Biochemist: The site on this Streptomyces OsmC family protein combines an exposed strand edge, a partly nonpolar helix and several arginines. How does an 88-residue minibinder satisfy backbone hydrogen bonds, greasy surfaces and positive charges all at once?

The target sequence is: MFAASLATCVAFYAGRYLQRHGLPRAGLRVRTEFTMAADRPARVVSVRLVIVPPPALSAERHAAMLTVATHCTVHNTLHEPPVIDIGLEA

The starting binder is: SEDDIIEFFESAVKEFAEMFPEDADKILKVSEKVKKQAKELMKKLGNNPEAVAIAFNVIFGAMLEGGDDVTVTVSKEGNKYTVDIEFN

Folding the sequences together gives this model.
Amino acid sequence: MFAASLATCVAFYAGRYLQRHGLPRAGLRVRTEFTMAADRPARVVSVRLVIVPPPALSAERHAAMLTVATHCTVHNTLHEPPVIDIGLEA
Amino acid sequence: SEDDIIEFFESAVKEFAEMFPEDADKILKVSEKVKKQAKELMKKLGNNPEAVAIAFNVIFGAMLEGGDDVTVTVSKEGNKYTVDIEFN
Repeated sequence: MFAASLATCVAFYAGRYLQRHGLPRAGLRVRTEFTMAADRPARVVSVRLVIVPPPALSAERHAAMLTVATHCTVHNTLHEPPVIDIGLEA
Repeated sequence: SEDDIIEFFESAVKEFAEMFPEDADKILKVSEKVKKQAKELMKKLGNNPEAVAIAFNVIFGAMLEGGDDVTVTVSKEGNKYTVDIEFN
């Protein structure tokens, strides 16, 4: 679930960068690679996202798009995680 | 089983649609597109229910953004899973 949220968040921010610069999303690619633990408990041990910019985005803007996509809310939350409290209420 | 994984995905999508009722019809329509591909996707992704659920949700999110204009490629090598999304 969190790896999917990260991938979606990164793709959304990359797309928003393109939109703000008047560029189409066509040709944008997002590749998500994730590795599951071989032992228990079941968990994701690594996530790698590769963004391929569309041809319309000039090379000089690649770093800026990556920066915007990397500062997505889900990425930030994984880097500085919240306190989690799970309980029941009848 | 394949049915258990699909049921888990359906349950998560229903909860997501309830959180965003204005978008619920779109959310459910996109989820149906993912489900139609589920059997073929699982042939490539194997039977780890947590990993398959993650992959389905990545595809689901991409289709919400790109509609019918998204190309999806999946693969698995050992415990490494790849979901490649191209927006057209």

Structural biologist: The binder's second strand pairs with the target's backbone from Gly27 to Met36, while its third helix lies against the target's Ala4, Ala7, Thr32 and Phe34. All the structures and binding changes here are computed predictions, not observations.

Biochemist: What do Glu65Val and Lys80His do to the binder?

Structural biologist: They are predicted to stabilize the complex, and both are kept. In the third helix, Val65 gives up glutamate's salt bridge to the target's Arg25, retains the backbone hydrogen bond, and packs against the target's Thr8 and Phe12. On the strand, His80 exchanges a salt bridge with the target's Glu33 for a hydrogen bond to Thr35. Nonpolar packing may outweigh the lost charge pairs, but neither mutation is isolated.

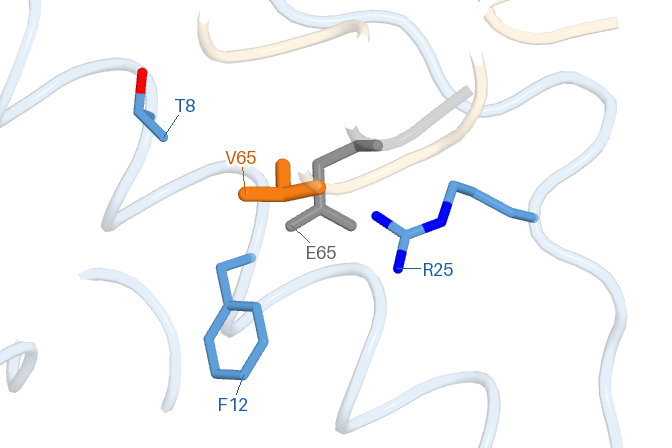
Glu65Val beside the target's Thr8, Phe12 and Arg25, with the old side chain gray, the new one orange and target residues blue. Here and below, any dashes link polar atoms that lie close in one sampled model; some don't hold up in repeat predictions, and the text doesn't count them.

Biochemist: What about Asn79Ser with Ile85Gln?

Structural biologist: That scores below the best design so far, with no reliable pose to inspect. The original residues pair through their backbones with the target's Met36 and Val30. Glutamine may be too polar for position 85, though the serine could also be responsible.

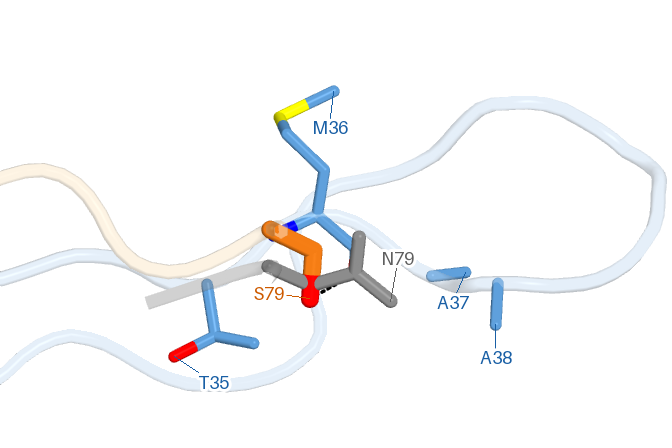
Asn79Ser near the target's Thr35 and Met36.

Biochemist: And Ala51Gln, Ile54Thr and Asn88Val?

Structural biologist: Predicted affinity decreases sharply, and the binder's placement becomes uncertain. Ala51 and Ile54, in the third helix, both rest on the target's Phe34, while the terminal Asn88 only grazes the target. Polar groups plausibly suit that aromatic patch poorly.

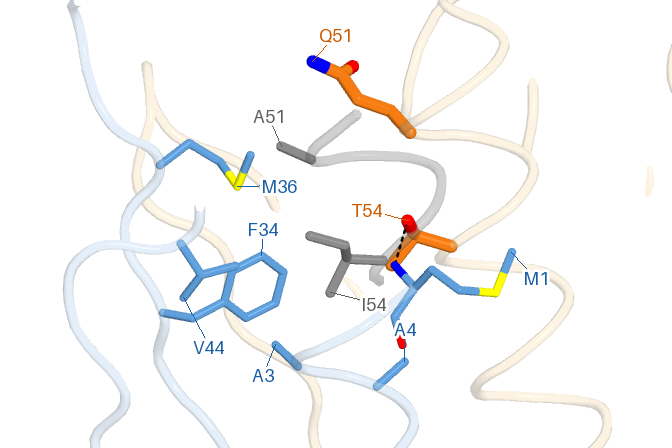
Ile54Thr and Ala51Gln near the target's Phe34 and Met36.

Biochemist: How do Val58His, Asn79Met and Val83Asn fare?

Structural biologist: They are expected to hurt badly, and no dependable arrangement emerges. Val58 sits against the target's Ala4, Ala7 and Thr32, a largely nonpolar spot for histidine to enter. Val83 pairs with the target's Thr32 backbone, and asparagine is a poorer strand former. Any of the three mutations could contribute.

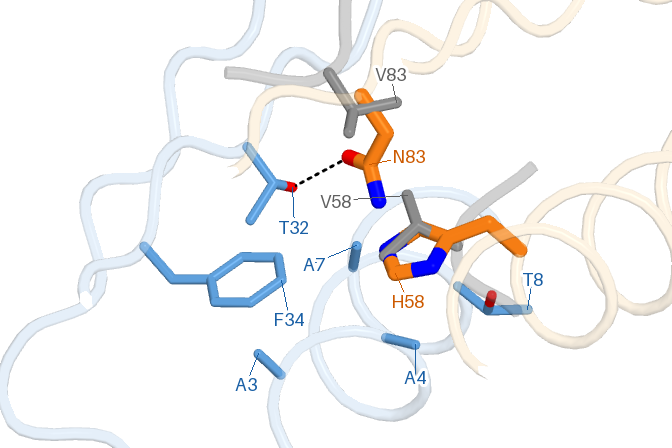
Val58His and Val83Asn near the target's Ala4, Ala7 and Thr32.

Biochemist: Suppose we take Ala12Lys, Ala53Thr and Asp84Glu.

Structural biologist: Predicted affinity increases, so all three carry forward. On the strand, Asp84 forms a salt bridge with the target's Arg29; the longer glutamate also bridges to Arg31. Thr53 adds helix packing against the target's Met1, while Lys12 has no lasting target contact. The glutamate's reach is an appealing explanation, but it is not tested alone.

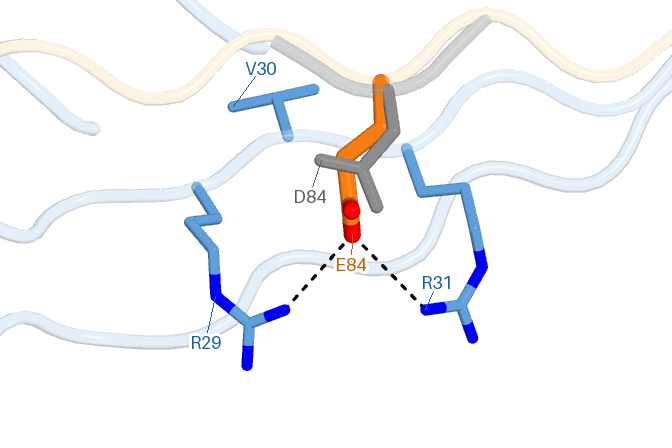
Asp84Glu beside the target's Arg29 and Arg31.

Biochemist: What happens with Thr53Trp, Gly61Gln and Gly66Gln?

Structural biologist: They are predicted to destabilize the complex greatly, leaving no trustworthy pose. Thr53 rests on the target's Met1, and the glycines just brush its Thr8 and Arg25. All three mutations enlarge the third helix near the target, so crowding is a reasonable guess.

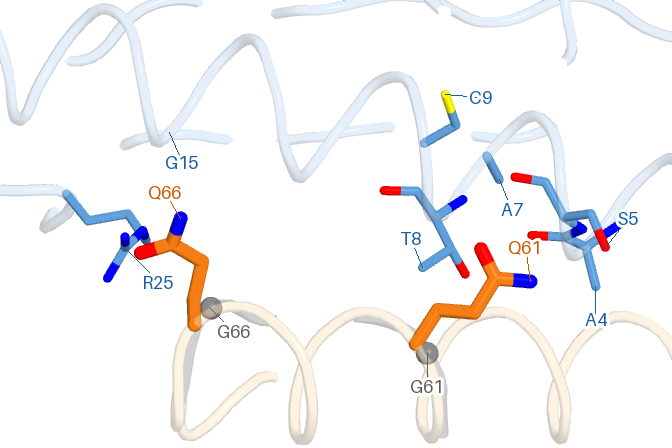
Gly66Gln and Gly61Gln, laid onto the earlier design's pose, near the target's Thr8 and Arg25.

Biochemist: And Lys44Gln with Glu50Ile?

Structural biologist: The pair scores below the best design so far. Position 44, in the second helix, has no steady target contact either way. Position 50, in the third, shifts from the target's Ala42 to Met36, and the binder's Val65 loses its packing on the target's Thr8.

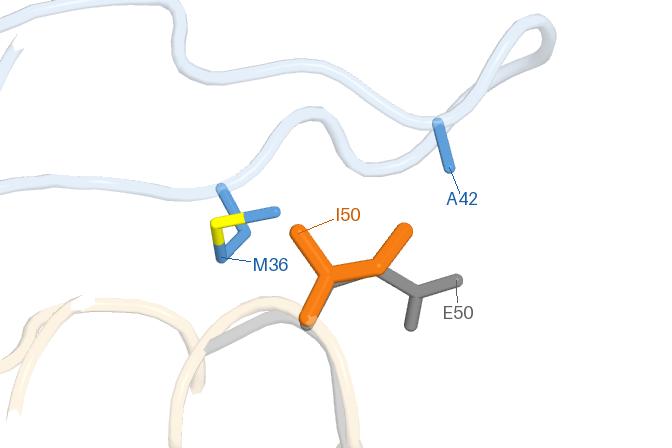
Glu50Ile near the target's Met36 and Ala42.

Biochemist: What of Tyr81Phe, Val83Ile and Ile85Trp along the strand?

Structural biologist: Predicted affinity falls steeply, and the binder cannot be placed with confidence. These positions pair with the target's Phe34, Thr32 and Val30, and Tyr81 also packs on its Phe34 and Met36. Alternating strand residues point the same way, so added bulk at 83 and 85 may overfill one face. The lost tyrosine hydroxyl could matter too.

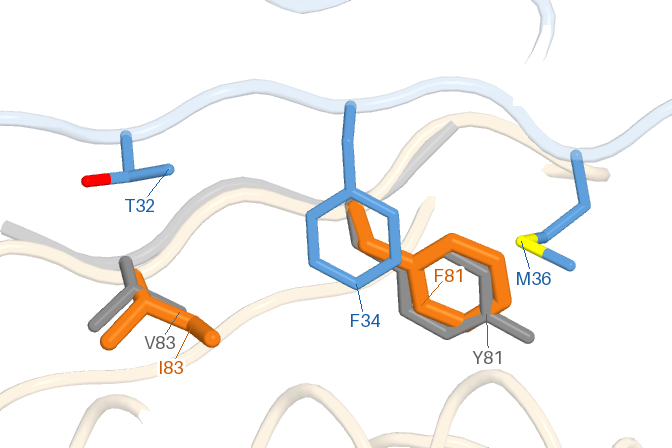
Tyr81Phe and Val83Ile near the target's Thr32, Phe34 and Met36.

Biochemist: What does Glu50Ile do alone?

Structural biologist: It is expected to hurt. Again it trades the target's Ala42 for Met36, and the binder's Val65 leaves the target's Thr8. So isoleucine suffices for a loss in this background, perhaps by shifting how the helix sits.

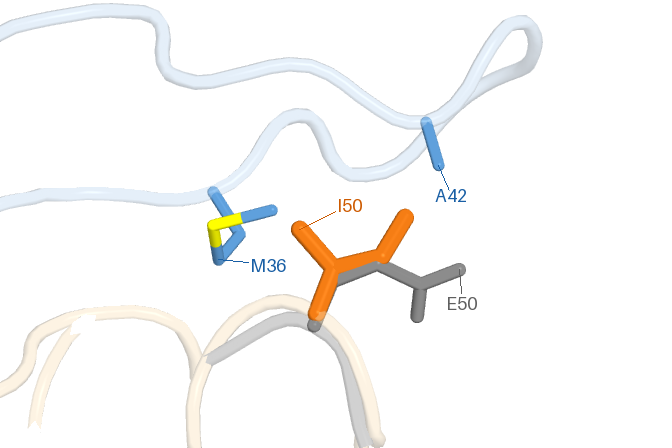
Glu50Ile by itself, near the target's Met36 and Ala42.

Biochemist: And Ala62Lys?

Structural biologist: That single mutation is predicted to destabilize the complex severely, with no credible pose. Ala62, in the third helix, makes only glancing contact with the target's Thr8, so the contacts explain little. A long, charged side chain may disrupt tight packing, possibly within the binder itself.

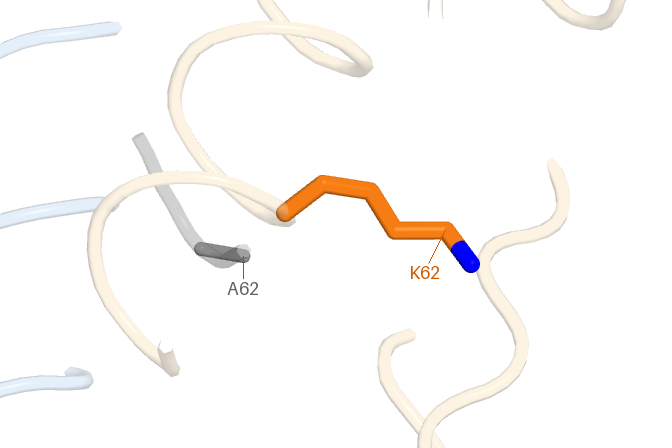
Ala62Lys laid onto the earlier design's pose, with no target residue close enough to draw.

Biochemist: How about Ile85Val?

Structural biologist: It scores above the best design so far and is kept. Backbone pairing with the target's Val30 is unchanged, so the reason is not obvious. Valine remains nonpolar and strand-favoring, and its smaller size may fit more easily. That would be consistent with the earlier glutamine and tryptophan designs.

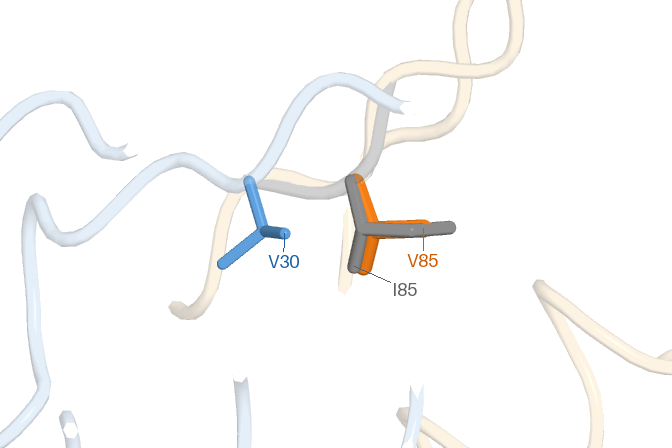
Ile85Val beside the target's Val30.

Biochemist: What do Glu50Asp, Ala51Val and Glu86Ala give?

Structural biologist: A large decrease in predicted affinity. Position 50 still only skims the target, Val51 keeps alanine's contacts with the target's Phe34 and Met36, and Ala86 still touches its Arg29. However, the binder's Val58 loses the target's Thr32. The larger residue at 51 might prop the helix away, and Glu86Ala removes negative charge beside an arginine, but the cause is unresolved.

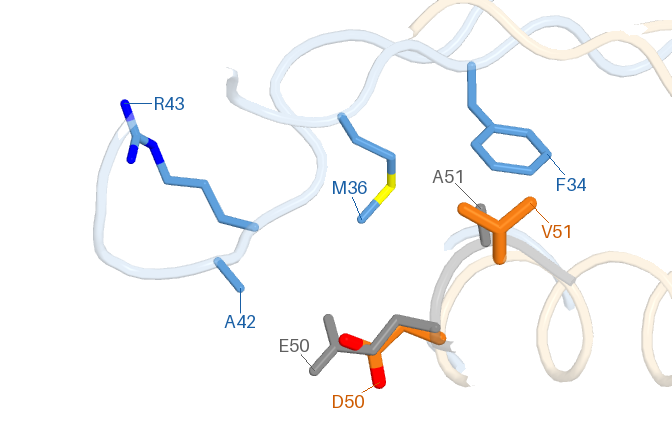
Ala51Val and Glu50Asp near the target's Phe34, Met36, Ala42 and Arg43.

Biochemist: And Tyr81His, Glu84Pro and Phe87Trp?

Structural biologist: They score far below the best design so far, without a convincing pose. Proline removes the salt bridges to the target's Arg29 and Arg31 and tends to distort strands. The other mutations alter aromatic residues that pack on the target, Tyr81 against Phe34 and Met36, and Phe87 against Arg25 and Leu28. Their effects cannot be separated.

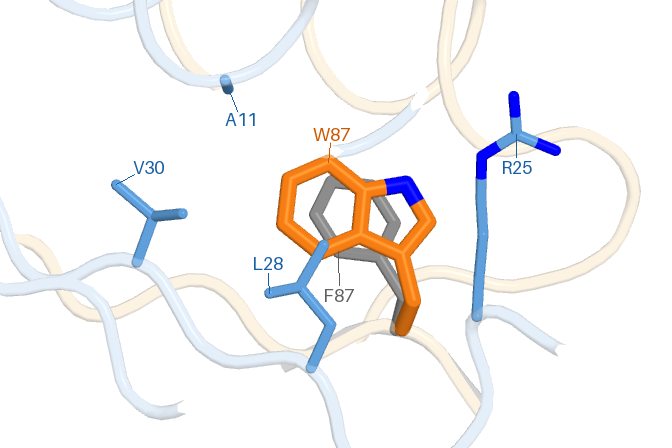
Phe87Trp near the target's Ala11, Arg25, Leu28 and Val30.

Biochemist: What if Glu50Ile comes with Phe56Met and Val58Leu?

Structural biologist: That combination is predicted to stabilize the complex, and all three stay. Ile50 packs on the target's Met1, Met36 and Ala42, which glutamate scarcely engages. Leu58 keeps the target's Ala7 but swaps Ala4 and Thr32 for Val30. Met56 has no steady target contact.

Elsewhere, the binder's Phe8 gains the target's Met1, and its Phe16 gains Thr8 and Phe12. The binder's Ala51, Val65 and Thr82 lose the target's Met36, Thr8 and Glu33, respectively. This suggests that the helices resettle, and that isoleucine's value at 50 depends on its surroundings.

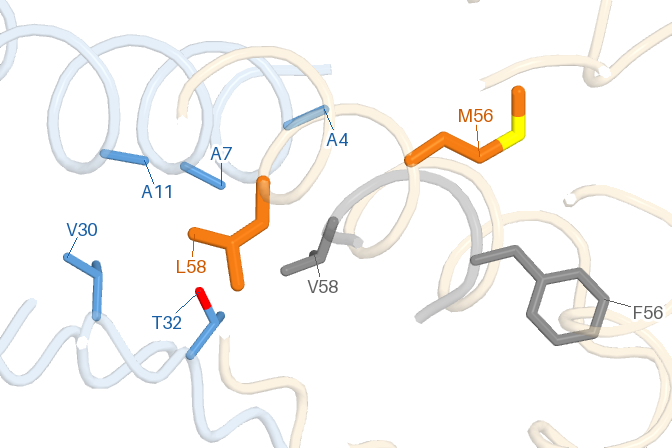
Val58Leu and Phe56Met, with the target's Ala4, Ala7, Val30 and Thr32.

Biochemist: What does Gly66Ala do?

Structural biologist: It is expected to help, and it is retained. At the end of the third helix, alanine packs on the target's Arg25, which glycine hardly reaches. The binder's Val65 lets go of that arginine, but its Asp69 gains a salt bridge and its Asn88 a backbone hydrogen bond there. The binder's Phe87 also meets the target's Gly15. A methyl group may steady the helix and fill a gap too small for glutamine.

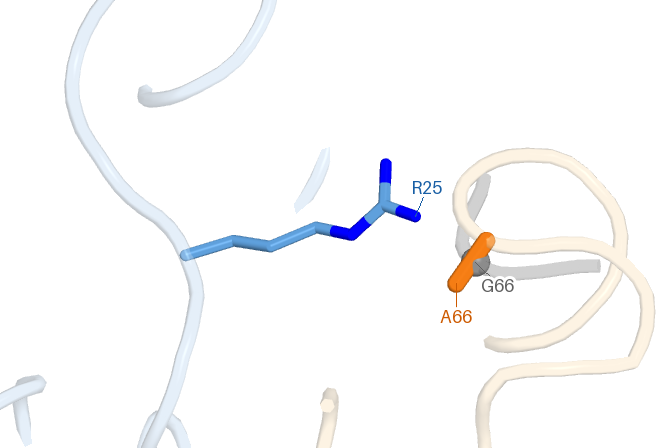
Gly66Ala beside the target's Arg25.

Biochemist: And Ile6Leu with Glu40Asp?

Structural biologist: Predicted affinity is essentially unchanged, and neither is adopted. These conservative mutations lie in the first and second helices, without steady target contact before or after.

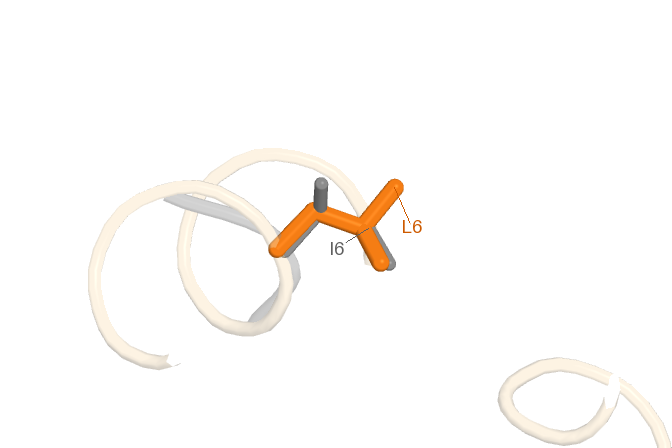
Ile6Leu, with no target residue close enough to draw.

Biochemist: What about Val13Ala and Val30Ala in the binder?

Structural biologist: They are predicted to destabilize the complex. Neither position, in those same two helices, contacts the target steadily. Yet the binder's Phe16, Ile54 and Asn79 lose packing on the target's Phe12, Thr32 and Met36, respectively. Trimming the valines may loosen the fold that supports the interface.

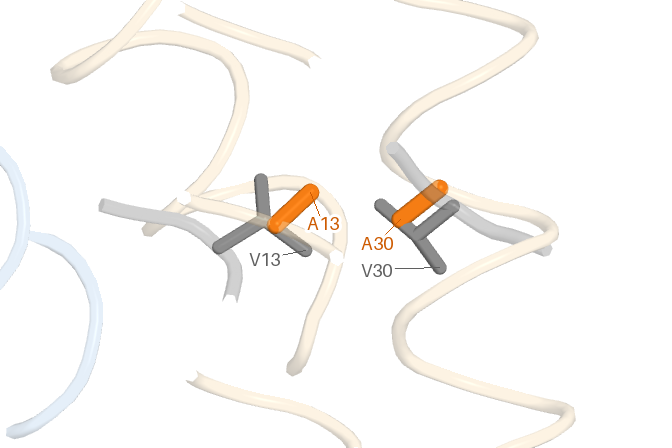
The binder's Val13Ala and Val30Ala, with no target residue close enough to draw.

Biochemist: Which design comes out best overall?

Structural biologist: The one completed by Gly66Ala. It scores far above the start, with a confidently predicted interface, and also carries Ala12Lys, Glu50Ile, Ala53Thr, Phe56Met, Val58Leu, Glu65Val, Lys80His, Asp84Glu and Ile85Val.

Its sequence is: SEDDIIEFFESKVKEFAEMFPEDADKILKVSEKVKKQAKELMKKLGNNPIAVTIAMNLIFGAMLVAGDDVTVTVSKEGNHYTVEVEFN

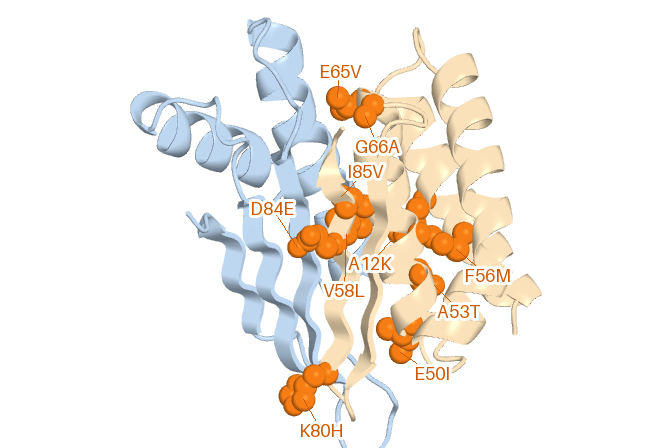
The final complex, with the target pale blue, the binder pale orange and side chains that differ from the start as orange spheres.

Biochemist: So what does this target want from a binder?

Structural biologist: The predictions favor continuous strand pairing through binder positions 79, 81, 83, 85 and 87, with aromatic residues at 81 and 87 and compact valines between them. On the strand's other face, they favor His80 by the target's Thr35 and a long acidic side chain at 84 for the target's Arg29 and Arg31.

In the helices, they favor nonpolar residues: Ala51 and Ile54 on the target's Phe34, Leu58 on its Ala7 and Val30, and Phe16 and Val65 on its Phe12. Ile50 is favored only in combination. The target's Arg25 suits a small alanine at 66, with Asp69 supplying opposite charge.

The predictions argue most directly against lysine at 62. More tentatively, since these mutations come in groups, they discourage polar residues in the nonpolar patches, bulk at 51, 61, 66 or 85, proline in the strand, and shrinking the binder's supporting valines.